Substitutions in a minibinder against a Pseudomonas conjugal transfer protein

The target was a TrbM/KikA/MpfK family conjugal transfer protein from Pseudomonas.

Target sequence: MNLKRTIAAFAVVWAVGTSPASYAGDPCKTVICMWGLFSGTGVSGGCKGAVADYFSIVRYRKKKINWNATSDARSQFLNSCPSADRGFTRAINGRFGKSSG

Starting binder sequence: ELLTYSEMINLFFKYYKKYKKELQKKKMPKKVRKLNAYALEFMIEMMDKMKNGKKYTKEEFKKMFNKYIKERL

Predicted complex (target, then binder):
Amino acid sequence: MNLKRTIAAFAVVWAVGTSPASYAGDPCKTVICMWGLFSGTGVSGGCKGAVADYFSIVRYRKKKINWNATSDARSQFLNSCPSADRGFTRAINGRFGKSSG
Amino acid sequence: ELLTYSEMINLFFKYYKKYKKELQKKKMPKKVRKLNAYALEFMIEMMDKMKNGKKYTKEEFKKMFNKYIKERL
Repeated sequence: MNLKRTIAAFAVVWAVGTSPASYAGDPCKTVICMWGLFSGTGVSGGCKGAVADYFSIVRYRKKKINWNATSDARSQFLNSCPSADRGFTRAINGRFGKSSG
Repeated sequence: ELLTYSEMINLFFKYYKKYKKELQKKKMPKKVRKLNAYALEFMIEMMDKMKNGKKYTKEEFKKMFNKYIKERL
């Protein structure tokens, strides 16, 4: 019995089961970074990935961007940060939710 | 008592809004823009530190935020 492989396999299974945060990125960091963009500070260092996570959320219908669905998915991502101020997430998504970046 | 990641984000918005409201009452829009930039820098650093295992109490976080902003406004 290879104990190291058994432990690693079990840990990988649990990591996959809990990886919504790493798989979906960090929505709280994205709220903070997108608020910076909304407020006019631009894309500062350390925010490039978080901003890209937001704008990389795109929904399609028949090979064309569905901007309503895109905006809804982006709103859901921001609001998945449980501590995010809904006024901030609503303002961010109102400006950027139907934007290509 | 140590903050969770979620609690830290909540406290950030609370303290940020307080500073912003005070500067807006004083009609200081240039300082509001500086606040936005520095508060973002502070929080990016703090989120990185907590993801790397650093732990802070509410009082420590409050002192760090206030110091960071006061030194730069």

All structures and effects on binding were computed from a model's assessment of the interface, and none was measured.

The first mutant carried Y16D+K17R in binder helix 1, and the modelled interface deteriorated sharply. Y16 had hydrogen-bonded to target W35 and rested against target W35 and F88, while K17 had formed a salt bridge with target D85. The mutant could not be placed reliably. Arginine keeps the positive charge, so replacing a ring with a carboxylate beside target aromatics was the likelier cause.

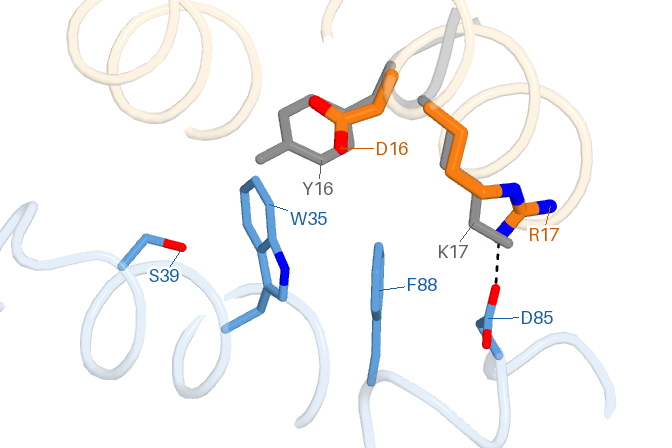
Y16D+K17R near target W35, D85 and F88, with old side chains in gray, new ones in orange and target residues in blue. Throughout, dashed lines are the polar contacts of just the one model drawn; a bond that most other predictions lack is treated as absent in the text.

With I9D+N36A, the modelled interface became far worse. I9 had lain against target C28 and S83, and N36, in helix 2, against target S39. No dependable binding geometry emerged. Burying a charge in place of isoleucine was probably costly, although alanine may also have been too short to reach target S39.

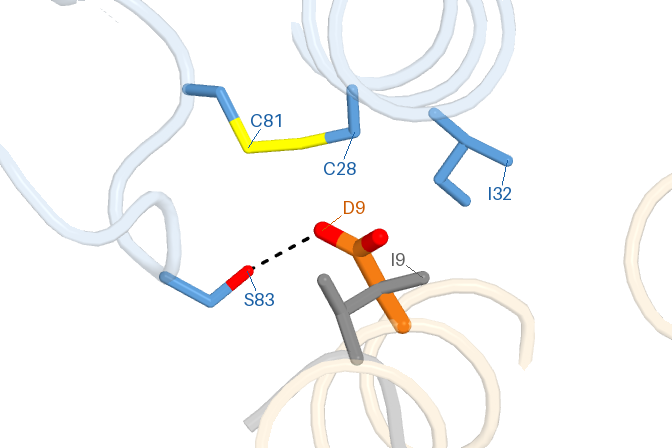
I9D beside target C28, I32, C81 and S83.

F12D+Y16F left the modelled interface essentially unchanged. D12 still met target I32, and F16 stayed against target W35 and F88 without the hydrogen bond, suggesting that the ring mattered more than the hydroxyl. The binder settled differently: F13 gained target S83 and A84, while N36 and L40 lost contacts. The starting sequence remained the best design so far.

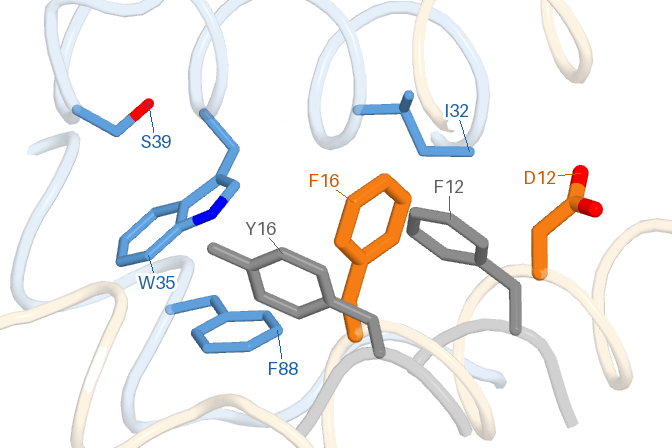
F12D+Y16F with target I32, W35, S39 and F88.

Under I9T+I44V, the modelled interface deteriorated. T9 hydrogen-bonded to target S83 but gave up the contact with target C28. In helix 2, the shorter V44 met target G46 instead of target K29 and C47. New interactions, including a salt bridge from binder D48 to target K29, apparently did not offset the reduced nonpolar packing.

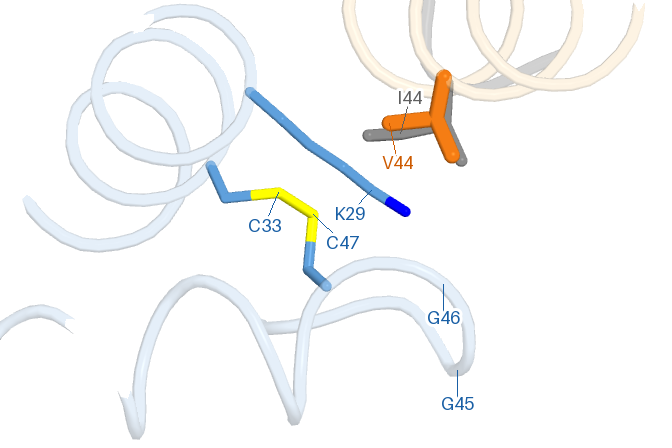
I44V among target K29, G46 and C47.

N10L+M43K brought a large decline in the modelled interface. N10 had contacted target S83, and M43, in helix 2, had only grazed target I32. The model found no convincing arrangement for the mutant. A charge near that isoleucine may have been unfavorable, but these modest contacts did not explain so large a loss.

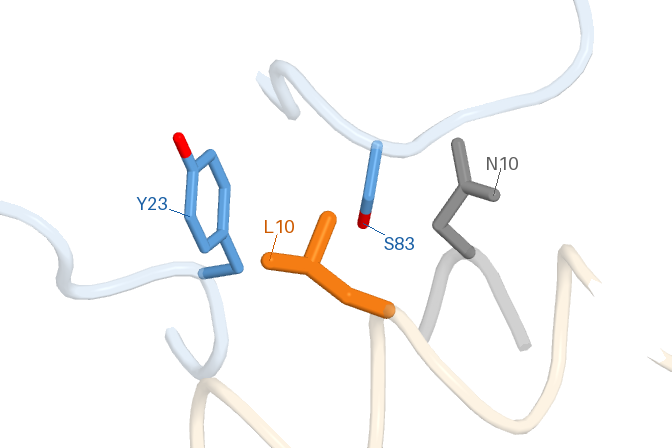
N10L next to target Y23 and S83.

The next mutant combined I9Q+F12D, and its modelled interface was much poorer. Polar groups replaced the nonpolar side chains facing target C28 and I32, and the complex could not be predicted with confidence. Since F12D had been tolerated alongside Y16F, suspicion fell on I9Q or on losing both hydrophobic neighbors together.

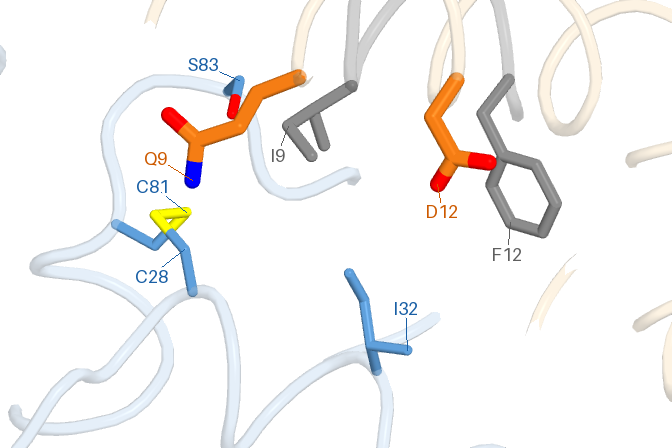
I9Q+F12D facing target C28, I32 and S83.

For I9K+K20Y, the modelled interface also deteriorated greatly. Binder K20 had merely brushed target W35, whereas I9 had sat firmly against target C28 and S83. The mutant's position was uncertain, but a long, charged lysine seemed a poor substitute for that compact hydrophobic contact.

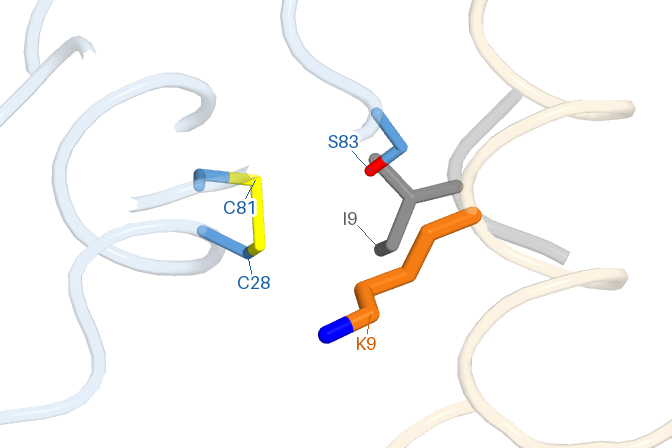
I9K near target C28, C81 and S83.

I9L+M43H made the modelled interface far worse, with no trustworthy placement of the binder. Leucine preserves the size and hydrophobicity of isoleucine but branches differently, so the site by target C28 and S83 may be sensitive to shape. The more polar histidine near target I32 could equally have been responsible.

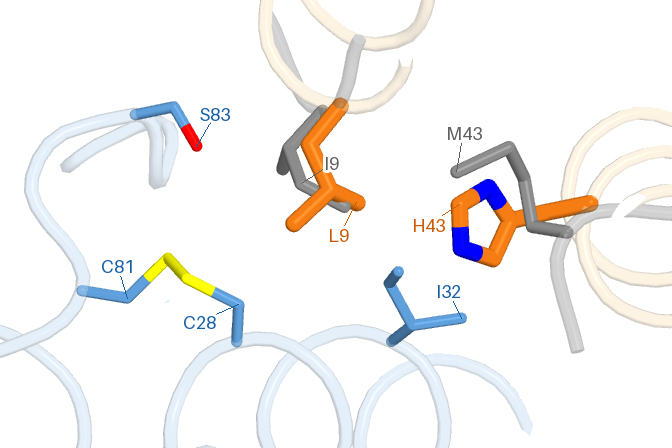
I9L+M43H with target C28, I32 and S83.

After F13G+K17Q, the modelled interface declined steeply, and the binding geometry was unresolved. Glycine removed the ring that had lain against target I32 and F88, and it also tends to destabilize helices. Glutamine removed the charge that had paired with target D85. Either loss was a plausible cause.

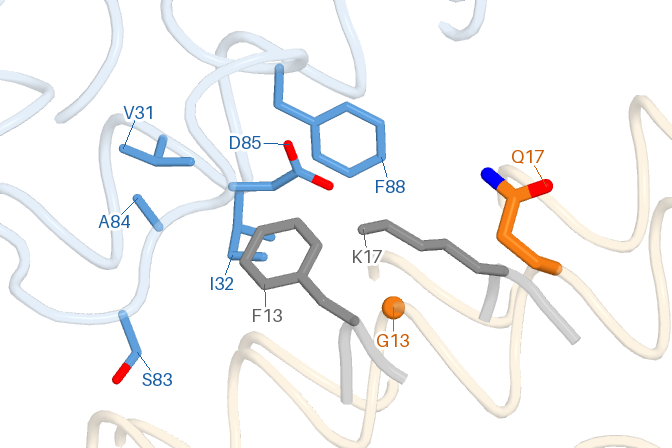
F13G+K17Q beside target I32, D85 and F88.

F13L+M43V produced a severe deterioration of the modelled interface, leaving no credible complex to inspect. Both substitutions kept hydrophobic character but reduced size. Leucine may not have spanned target I32 and F88 as phenylalanine had, while valine, a weaker helix former than methionine, may have disturbed helix 2.

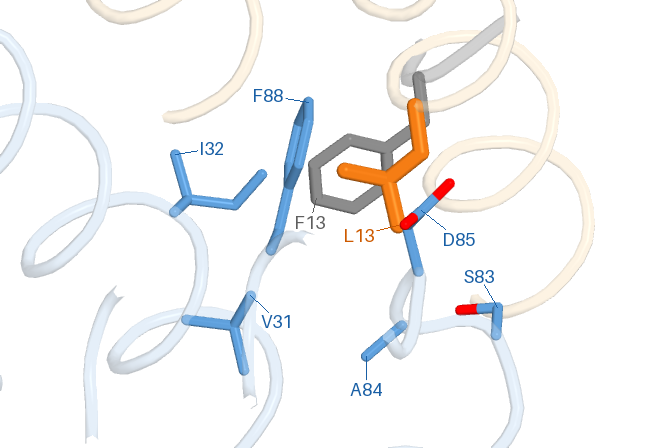
F13L overlaid on the earlier design's pose, near target I32, S83 and F88.

With Y5W+L40I, the modelled interface was much worse. Y5 had rested against and hydrogen-bonded to target D26, and L40, in helix 2, had contacted target I32 and C47. The mutant was not docked reliably. The bulkier tryptophan lacks the tyrosine hydroxyl and may have disrupted the bond, though its effect could not be separated from that of L40I.

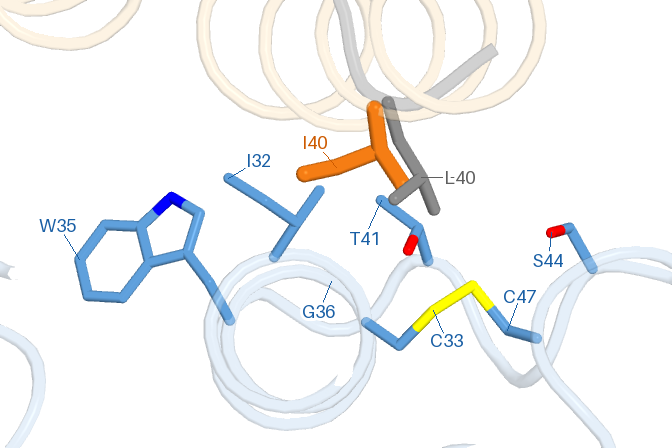
L40I among target I32, T41, S44 and C47.

The mutant S6Q+A37K improved the modelled interface. In helix 1, Q6 kept the backbone hydrogen bond that S6 had made with target S83, added further hydrogen bonding to that residue and lay against target P82. K37, like A37, only skimmed target T41. Elsewhere, binder M47 gained target C28 and L40 lost target C47. Glutamine's longer polar reach was the likelier benefit, though it was not tested alone. This became the best design so far, and both substitutions were carried forward.

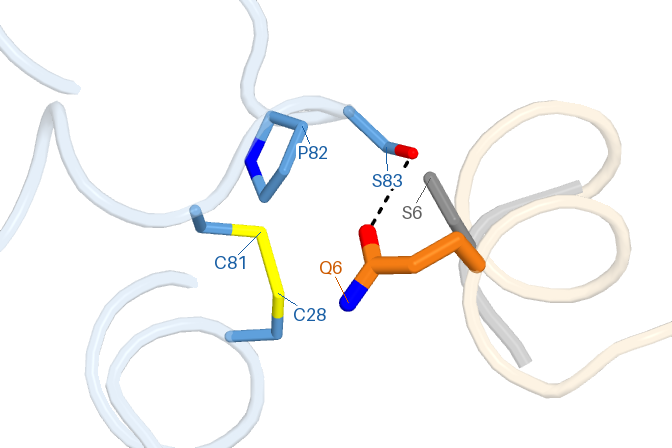
S6Q beside target C81, P82 and S83.

On this background, F13L+N36M worsened the modelled interface greatly. F13 had covered target V31, S83, A84, D85 and F88, whereas L13 reached only target I32 and S83. M36 contacted target T41 in place of S39. Binder Y16 also lost target F88, and Q6 lost its backbone hydrogen bond. Together with the earlier substitutions at position 13, this suggested that the broad ring helped seat helix 1.

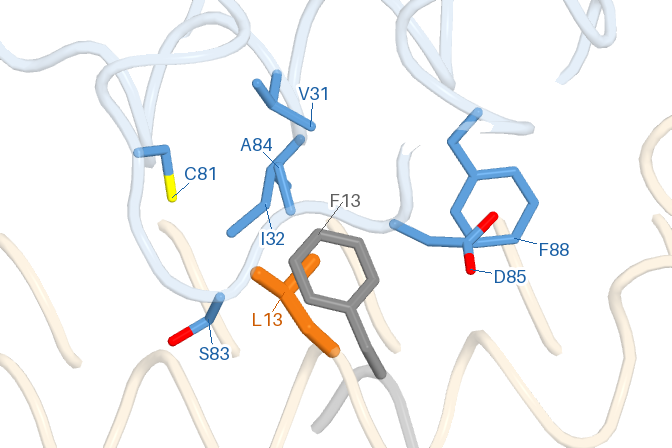
F13L with target V31, I32, S83, A84, D85 and F88.

I9M+F12W led to a large deterioration in the modelled interface. M9 kept target C28 but exchanged target S83 for I32, which W12 also contacted. The Q6 backbone hydrogen bond, the F13 contact with target F88 and the K17 salt bridge all disappeared, although binder K20 now paired with target D85. The longer and bulkier side chains may have pushed helix 1 out of position.

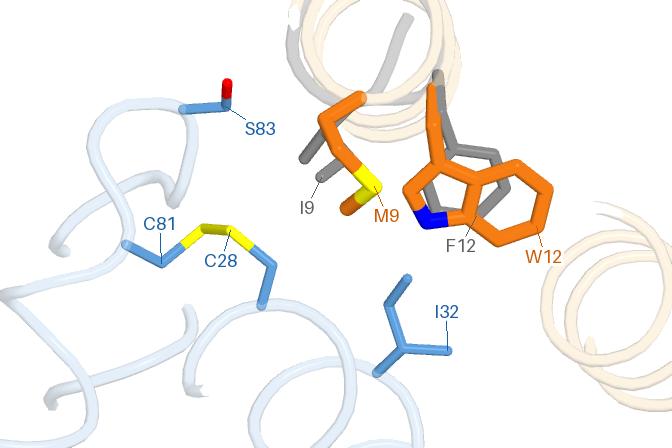
I9M+F12W against target C28, I32 and S83.

L40R+I44V made no appreciable difference to the modelled interface. R40 left target I32, hydrogen-bonded to target T41 and the backbone of target G42, and contacted target C47. V44 retained only glancing contacts with target K29, C47 and their neighbors. The polar gains may have balanced the lost packing, and neither substitution was kept.

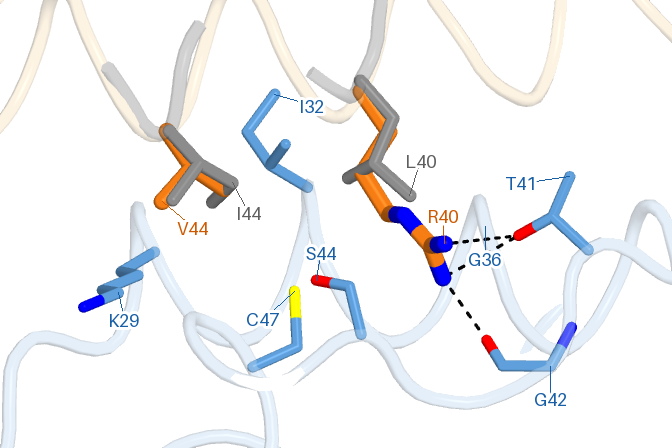
L40R+I44V near target K29, I32, T41, G42 and C47.

With Y5N+N10Q, the modelled interface deteriorated substantially. N5 made no consistent contact with the target, so both the hydrogen bond and the packing against target D26 were gone. Q10 sat more closely against target S83 than N10 had. Asparagine was probably too short to stand in for tyrosine.

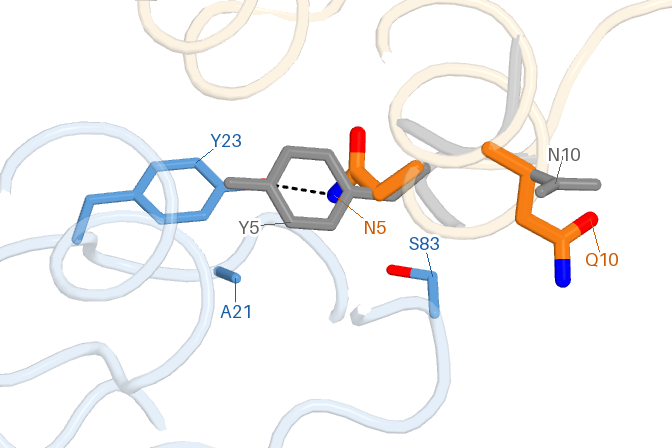
Y5N+N10Q near target A21, Y23 and S83, with the old binder overlaid on the new pose.

With N10R+L40V, the modelled interface improved. R10, like N10, only grazed target S83, and V40 touched target I32 more lightly than L40 had. Binder I44 gained target I32 as M43 lost it, and K37 came to rest against target T41. The smaller valine may have let helix 2 settle differently, but the new side chains' own contacts did not explain the gain. Both substitutions were kept.

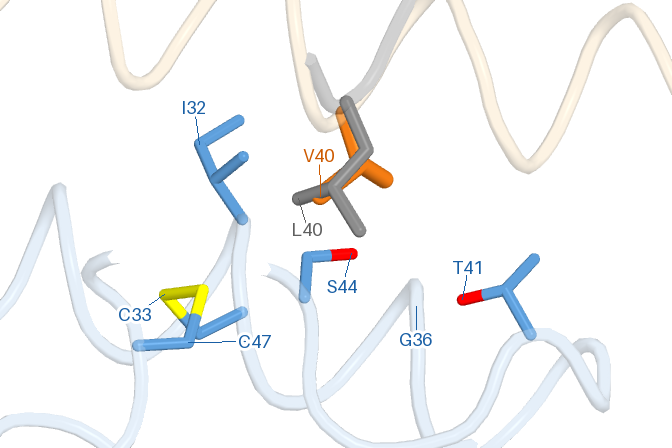
L40V among target I32, G36, T41, S44 and C47.

The best design overall carried S6Q+N10R+A37K+L40V. Its interface was predicted with confidence and was far better than that of the starting design.

Final binder sequence: ELLTYQEMIRLFFKYYKKYKKELQKKKMPKKVRKLNKYAVEFMIEMMDKMKNGKKYTKEEFKKMFNKYIKERL

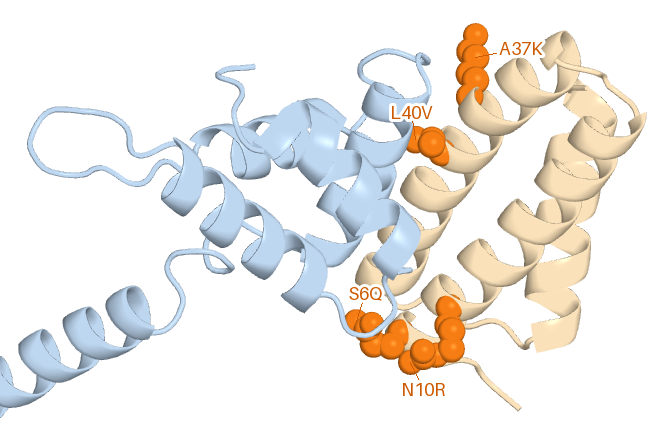
The final complex, with the target in pale blue, the binder in pale orange and side chains that differ from the start as orange spheres.

For this target, the predictions favored a hydrophobic center with polar anchors around it. In helix 1, that meant isoleucine at binder position 9 against target C28 and S83, phenylalanine at 13 against target I32 and F88, and an aromatic ring at 16 against target W35 and F88. In helix 2, binder I44 and M47 covered target K29 and I32. The anchors were binder Y5 and K51 at target D26, Q6 at target S83, and K17 at target D85. Position 40 accepted valine or arginine in the combinations tried, and position 10 accepted arginine.

The predictions disfavored replacing binder I9, even conservatively, shrinking F13, putting an acid at 16, exchanging Y5, or enlarging positions 9 and 12 together. Mutants altered at K17, N36 or M43 also fared poorly. Because every mutant carried paired substitutions, these preferences for individual positions remained inferences.